The target is ribosomal RNA large subunit methyltransferase H from Negativicutes.

Target sequence: MKFTILAVGKLKTAYLRDGVAEFVKRLTVYGGVTITELNESKLPSADDSKRQAIVAEEGERLLKQVNPKSYVVLLDVKGKTMSSEALAEKIADLEVQGISEMTFIIGGAFGVSEALRIRADFRLSFSPMTFTHQMVRLLLVEQIYRACKINRHEPYHW

Starting minibinder sequence: SPDDELMAFMRRLMKEMYREEGGEIGHEELERIIAEAEGTRDIDELLKVFHRFLRAFEPALVRKSQ

Co-folded model of the target and the binder:
Amino acid sequence: MKFTILAVGKLKTAYLRDGVAEFVKRLTVYGGVTITELNESKLPSADDSKRQAIVAEEGERLLKQVNPKSYVVLLDVKGKTMSSEALAEKIADLEVQGISEMTFIIGGAFGVSEALRIRADFRLSFSPMTFTHQMVRLLLVEQIYRACKINRHEPYHW
Amino acid sequence: SPDDELMAFMRRLMKEMYREEGGEIGHEELERIIAEAEGTRDIDELLKVFHRFLRAFEPALVRKSQ
């Protein structure tokens, strides 16, 4: 399985950059993960209508990067929670189905567009309301790593 | 060993995050998790501790009915 992460914005603190980089390094043995950072929208963010334009503009640029054959997971606060074991099972099931790429999408600070929700094959939530989109990137690489480690370990009662 | 290096990194990362972002007075739960991580010798268990730290570290959206 090839993993792709499409994310808006840069990681602003050293601990986030270092944390993400460490898990990316560890994922190399499981086929690796590619992270593509898109710049935040340059549109003004003064009010709600401008935030909707930012979200839509960022969504269109994200969609442009999605491989049509990829299984798309959108990180969405309104999505479904999933255990590490359930994520590992989903990865394994997709491999059996012949899916070769999973693309995880992390929107910007103002959220995700409706166009992204429509494209997503699955909408995943780590927490209903509280993680910044930069913290979501750290959580995501850690959860992908844990899922890959679970799939390489033998089941309980070995 | 690669697992020992990752464990040392994860313990250091939690302490750095706590010092920089979560070091407010009264964060006893984060301190307990950091202390638990220091005593955790198994990589799989430390990954679970790390995940609990990240969830506890997220800004609590404490919205009691308001």
């Amino acid at each position: 399985m090839k993993f792709t992460i499409l994310a808006v914005g840069k990681l602003k603190t050293a601990y986030l950059r270092d944390g993400v980089a460490e898990f990316v390094k560890r994922l190399t043995v499981y086929g690796g993960v590619t992270i593509t950072e898109l710049n935040e929208s340059k549109l003004p963010s003064a009010d709600d209508s401008k935030r909707q334009a930012i979200v839509a503009e960022e969504g269109e640029r994200l969609l442009k990067q999605v491989n049509p054959k990829s299984y798309v997971v959108l990180l969405d606060v309104k999505g479904k929670t999933m255990s590490s074991e359930a994520l590992a099972e989903k990865i394994a099931d997709l491999e059996v189905q012949g899916i070769s790429e999973m693309t995880f999408i992390i929107g910007g600070a103002f959220g995700v567009s409706e166009a992204l929700r429509i494209r997503a094959d699955f909408r995943l939530s780590f927490s209903p309301m509280t993680f910044t989109h930069q913290m979501v990137r750290l959580l995501l690489v850690e959860q992908i790593y844990r899922a890959c480690k679970i799939n390489r370990h033998e089941p309980y009662h070995w | 060993s690669p697992d020992d290096e990752l464990m040392a990194f994860m313990r250091r990362l939690m302490k750095e995050m706590y010092r920089e972002e979560g070091g407010e007075i009264g964060h006893e739960e984060l301190e307990r998790i950091i202390a638990e991580a220091e005593g955790t010798r198994d990589i799989d268990e430390l990954l679970k501790v790390f995940h609990r730290f990240l969830r506890a570290f997220e800004p609590a959206l404490v919205r009691k009915s308001q």

All structures and effects on binding here are computational predictions, not measurements.

## Variant 1: F9Q

The F9Q variant is predicted to bind more weakly than the starting design, our first incumbent. F9, on binder helix 1, lies against D18, G19 and E22 of a target helix, and with glutamine there the binder cannot be placed reliably. A glycine such as G19 leaves a shallow hollow in a helix surface, which a flat aromatic ring probably covers better than a flexible, polar side chain.

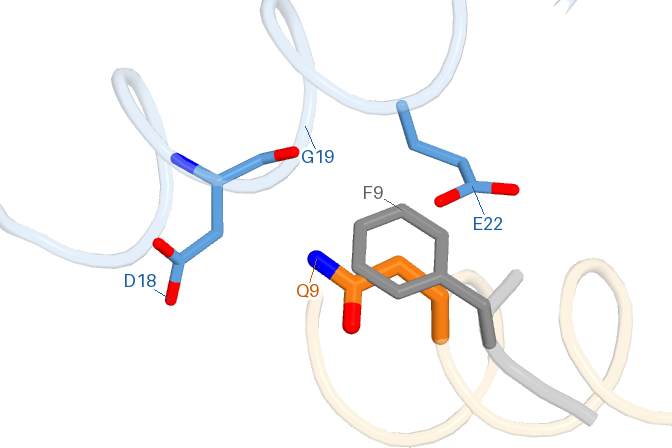
F9Q beside target D18, G19 and E22, with the old side chain gray, the new one orange and target residues blue. Throughout, dashed lines are the polar contacts of just the one model drawn; only those that persist from model to model count as bonds in the text.

## Variant 2: L61V

Put simply, L61V is predicted to leave the binder sticking about as tightly as before. Neither leucine nor valine keeps a consistent target contact from this helix 3 position. Binder K48 stops resting against target R146, at no apparent cost. The incumbent keeps its leucine.

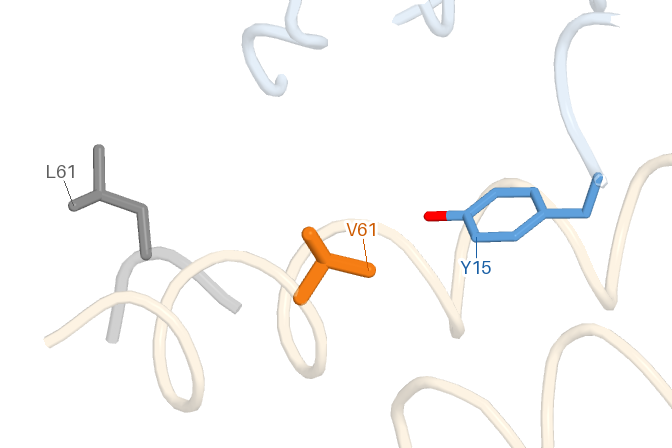
L61V near target Y15, with the old binder overlaid on the new pose.

## Variant 3: F9H and D44L

Against the target, F9H with D44L makes for a worse predicted binder. In the incumbent, F9 covers the patch around target G19, while D44 on helix 3 has a backbone hydrogen bond with target R146. The variant has no dependable pose to compare. The result fits a preference for phenylalanine at binder position 9, but either substitution could be responsible, and neither is kept.

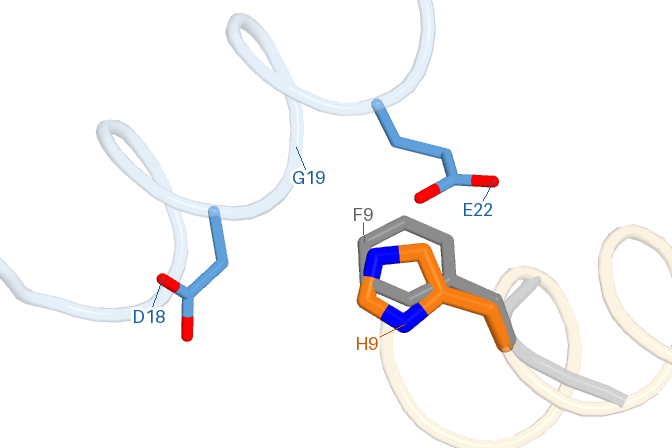
F9H overlaid on the earlier pose, beside target D18, G19 and E22.

## Variant 4: M17V and E58R

The variant carrying M17V and E58R is expected to bind more weakly than the incumbent. M17 on binder helix 1 touches target Y15, and E58 on helix 3 leans on F131 in a target loop. Where their replacements sit is uncertain. Valine may fall short of the tyrosine, or arginine may crowd the loop, but the effects cannot be separated. Both are dropped.

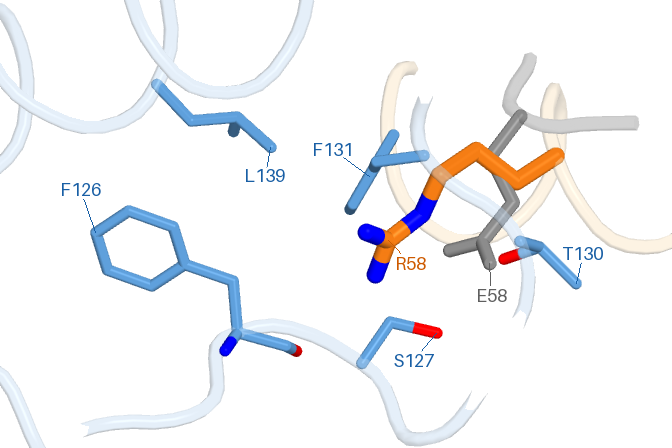
E58R overlaid on the earlier pose, with target F126, S127, T130, F131 and L139.

## Variant 5: P2I and F9V

In short, P2I and F9V together loosen the binder's predicted grip, so the incumbent stays. P2, at the start of helix 1, has a backbone hydrogen bond with target R26, and F9 covers target G19. No convincing complex emerges once they are replaced. Valine is hydrophobic but may be too small to stand in for the ring, though P2I could also contribute.

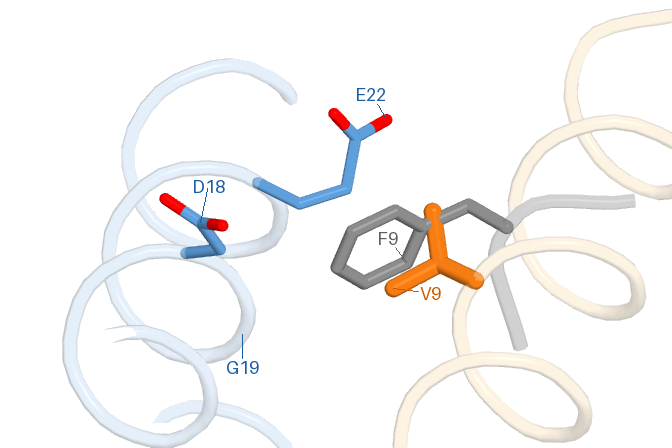
F9V beside target D18, G19 and E22.

## Variant 6: E58L

E58L makes for a worse binder in the prediction and is not kept. Binder E58 rests against target F131, a seemingly suitable neighbor for leucine, yet the variant lacks a reliable binding pose. Trading the charge for a hydrophobic side chain of similar bulk apparently does not suit this spot.

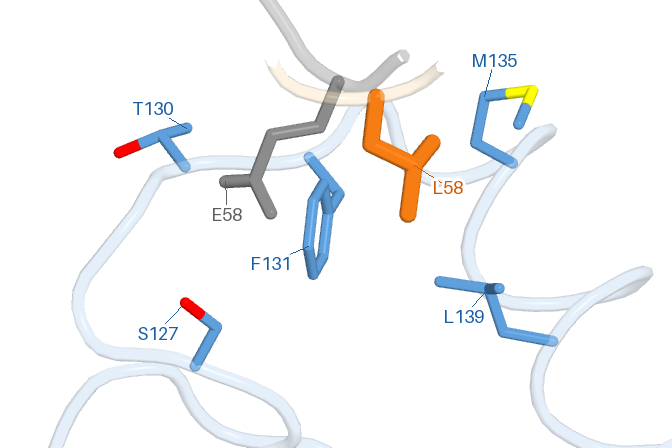
E58L among target S127, T130, F131, M135 and L139.

## Variant 7: A60G

The A60G variant is predicted to show weaker binding than the incumbent. A60 on binder helix 3 has no lasting target contact, and the variant's placement is unclear, so contacts do not explain the loss. Glycine's flexibility may destabilize the helix here. Alanine stays.

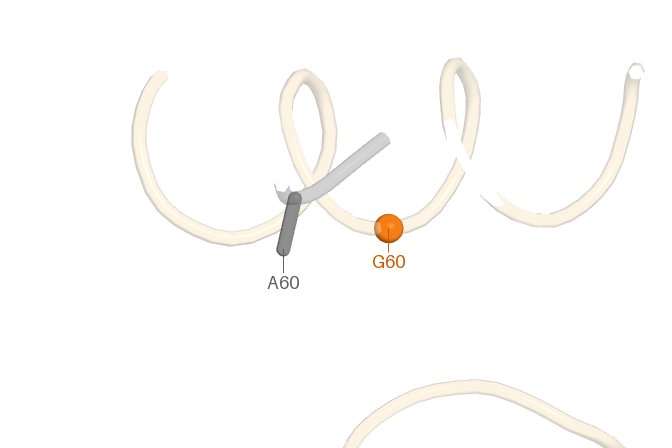
A60G overlaid on the earlier pose, with no target residue close enough to draw.

## Variant 8: D3E and L6F

Put simply, D3E plus L6F is expected to make the binder stick less tightly. On helix 1, D3 only grazes target R26, whereas L6 nestles against target R26 and Y145. The variant cannot be positioned with confidence. An oversized ring in the leucine's space is a plausible cause, but D3E is not ruled out, and both are left behind.

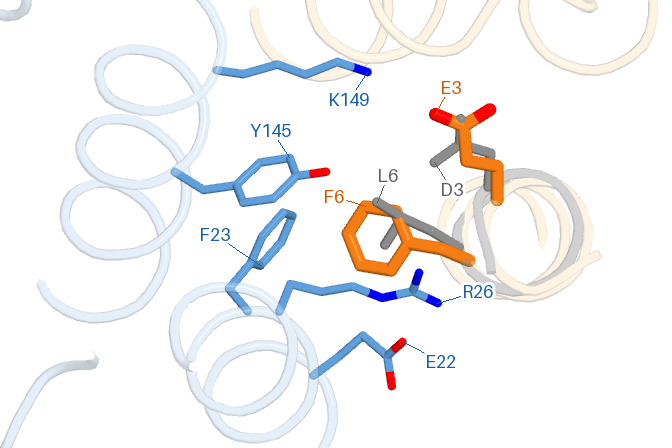
L6F and D3E overlaid on the earlier pose, with target E22, F23, R26, Y145 and K149.

## Variant 9: E58G

Against the target, E58G makes for a far better predicted binder, which becomes the incumbent. Where glutamate pressed on target F131, glycine only brushes target T130, F131 and M135. The gains appear elsewhere: binder L6 reaches target F23, binder E20 meets target Y15, and binder H51 hydrogen bonds to target E142.

The likely explanation is that a bulky side chain at position 58 holds the binder off the target, and removing it lets helices 1 and 3 settle in. That also fits the poorer results with leucine and, in a pair, arginine.

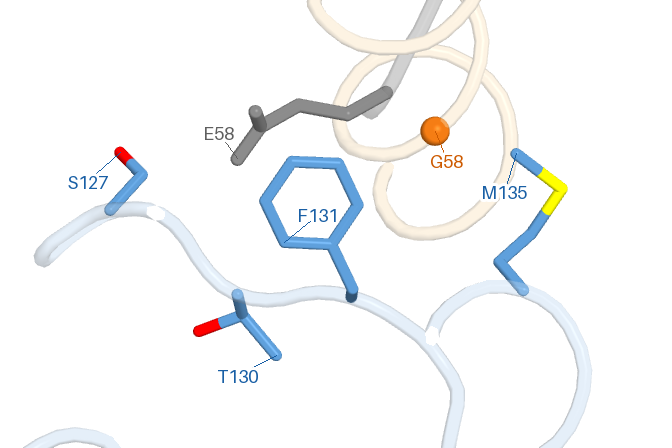
E58G beside target S127, T130, F131 and M135.

## Variant 10: L6D and E21I

With L6D and E21I, binding is expected to be far weaker than the new incumbent's. Binder L6 lies against target F23, R26 and Y145, while E21, at the other end of helix 1, touches and hydrogen bonds to target Y15. The variant yields no trustworthy pose. Burying a charged aspartate among aromatic rings is probably costly, although the pairing hides each substitution's share. Neither carries forward.

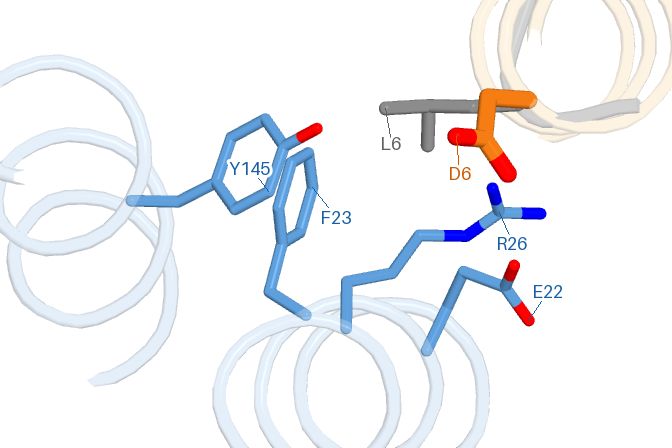
L6D overlaid on the earlier pose, with target E22, F23, R26 and Y145.

## Variant 11: L61E

In plain terms, L61E is predicted to make the binder stick far less tightly, and it is dropped. In this incumbent, L61 lightly touches target Y15 and M135. Glutamate adds a hydrogen bond to that tyrosine, and binder R55 gains contact with target F131, so the contacts alone do not explain the loss. Perhaps stripping water from a charge in these largely nonpolar surroundings costs more than the hydrogen bond repays, a penalty the earlier valine would avoid.

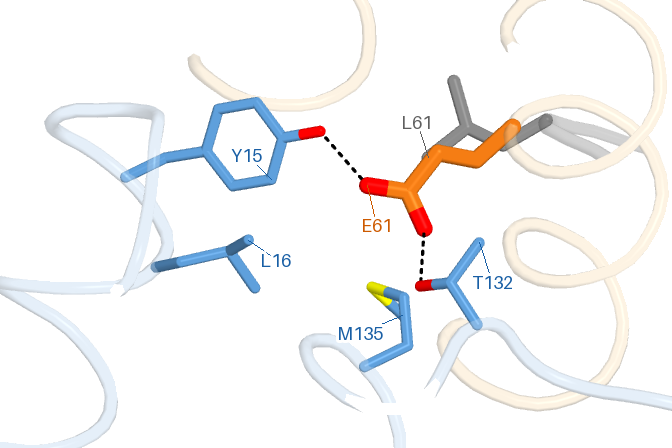
L61E with target Y15, L16, T132 and M135.

## Variant 12: R55M

R55M makes for a better modelled binder and joins E58G in the incumbent. R55 on helix 3 hydrogen bonds to the backbone of target F126. Methionine gives up that bond and instead lies against target F126, S127 and F131. A flexible, nonpolar side chain seems to suit this aromatic loop better than a charged one.

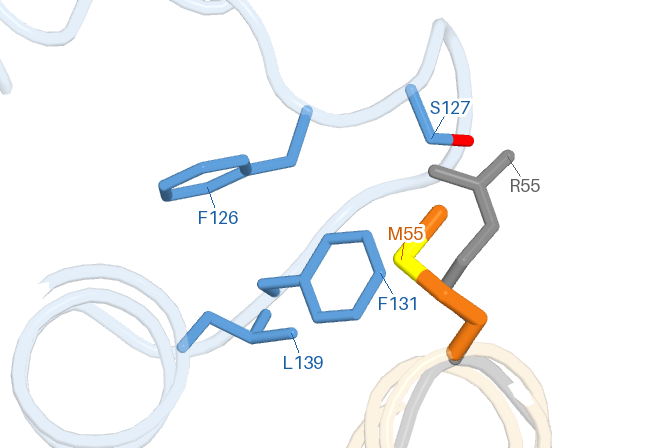
R55M with target F126, S127, F131 and L139.

## Variant 13: E16R and G22F

The variant with E16R and G22F is predicted to bind more strongly than the incumbent, and both substitutions carry forward. E16 on binder helix 1 touches target Y15 but sits near the like charge of target D18. Arginine forms a salt bridge with D18 and rests on target A14 and Y15. Binder position 22, further along the helix, makes no consistent target contact as either glycine or phenylalanine.

Elsewhere, binder M55 gains target L139, while binder F9 loses target D18 and binder E20 loses target Y15. Relief of charge repulsion is a reasonable explanation, but G22F could be helping indirectly.

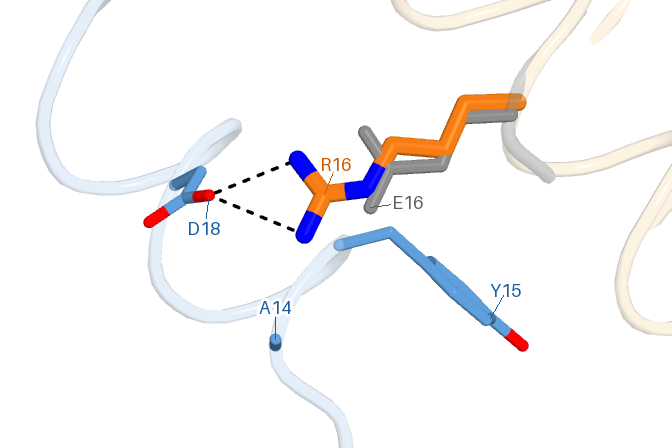
E16R beside target A14, Y15 and D18.

## Variant 14: R16I

Put simply, R16I leaves the predicted grip about the same. Isoleucine loses the salt bridge to target D18 and the contact with target A14, and only skims target Y15. The bridge therefore looks dispensable, and the previous gain may owe more to removing the glutamate, or to G22F. The incumbent retains arginine.

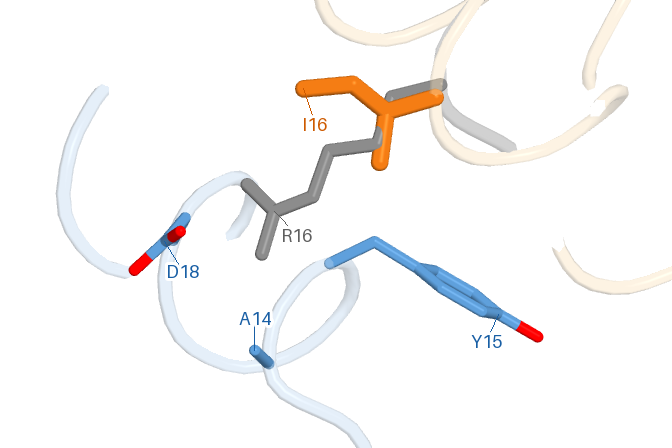
R16I beside target A14, Y15 and D18.

## Variant 15: P59E

Against the target, P59E makes for an essentially unchanged binder in the prediction. P59 on helix 3 contacts target M129 and F131. Glutamate keeps only M129, and binder V62 slips off target T130. These particular loop contacts seem to matter little, and proline stays.

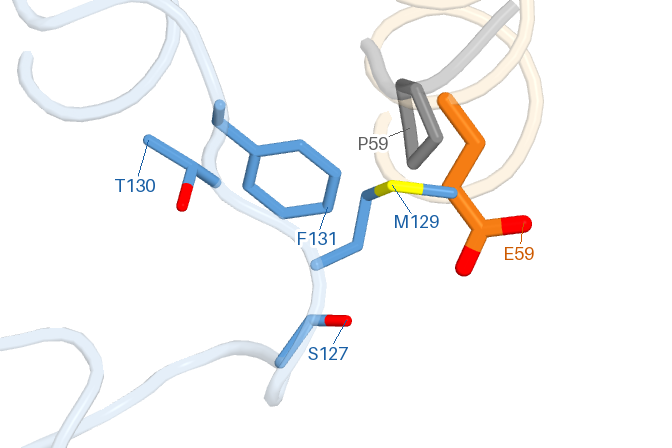
P59E with target S127, M129, T130 and F131.

## Variant 16: E21L

The E21L variant is expected to bind more weakly than the incumbent and is not kept. Leucine still touches target Y15 but cannot make the hydrogen bond that binder E21 provides. The cost could come from that loss or from how leucine's shape fits against the ring, and this variant alone cannot distinguish them.

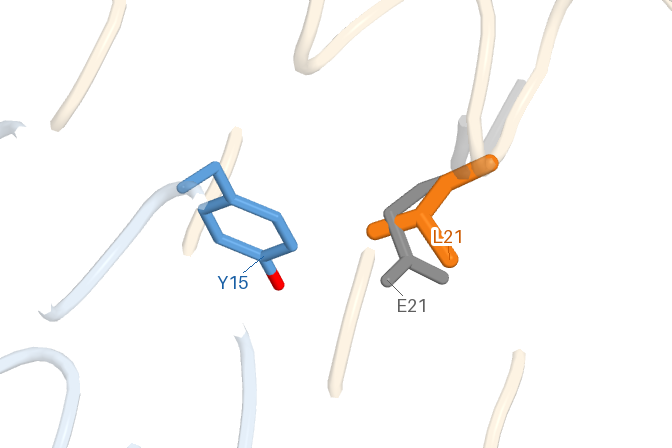
E21L beside target Y15.

## Variant 17: E21V

In short, E21V is predicted to leave the binder sticking much as before, so the incumbent stands. Valine, like leucine, touches target Y15 without a hydrogen bond. The missing bond alone therefore cannot explain the leucine result. The smaller valine may fit more comfortably, though the contacts show no difference.

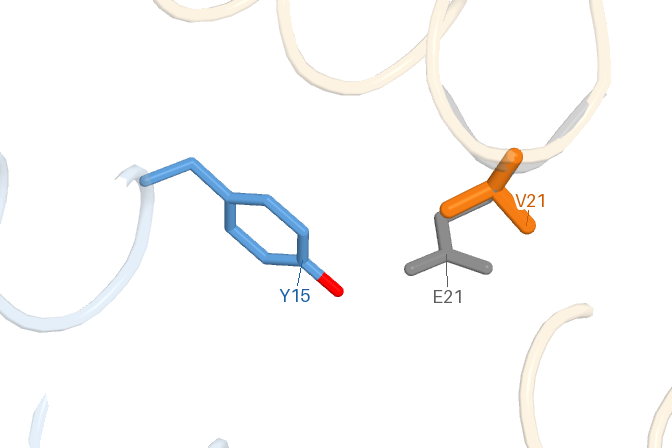
E21V beside target Y15.

## The overall best and what the predictions favor

The best design is variant 13, which carries E16R, G22F, R55M and E58G. It is predicted to bind far better than the start, with a confidently modelled interface.

Final sequence: SPDDELMAFMRRLMKRMYREEFGEIGHEELERIIAEAEGTRDIDELLKVFHRFLMAFGPALVRKSQ

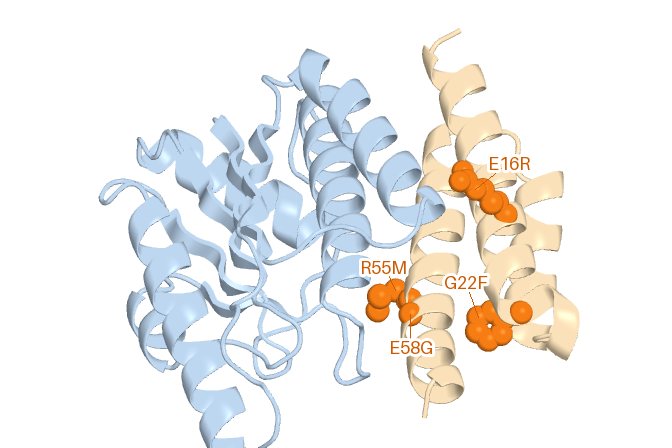
The final complex, with the target pale blue, the binder pale orange and side chains that differ from the start as orange spheres.

The predictions favor a largely hydrophobic face built from binder helices 1 and 3. On helix 1, that means leucine at 6 against target F23, R26 and Y145, and phenylalanine at 9 over target G19 and E22. Binder L13, M17 and E21 gather around target Y15, with valine tolerated at 21 and leucine disfavored. At binder position 16, near target D18, arginine and isoleucine serve about equally, and an acidic residue is probably best avoided.

On helix 3, the clearest preferences are glycine at 58, which appears to leave room for the target loop around F131, and methionine at 55 against that loop's aromatic rings. Binder L47, F50, L54 and F57 supply further nonpolar contact, and H51 hydrogen bonds to target E142 and Q143, although no variant tests these positions.

The predictions argue against bulk at binder position 58, a negative charge at 61, glycine at 60 and loss of the phenylalanine at 9. Paired substitutions also suggest leaving binder L6 alone. At this site, fit and nonpolar contact seem to count for more than an added hydrogen bond or salt bridge.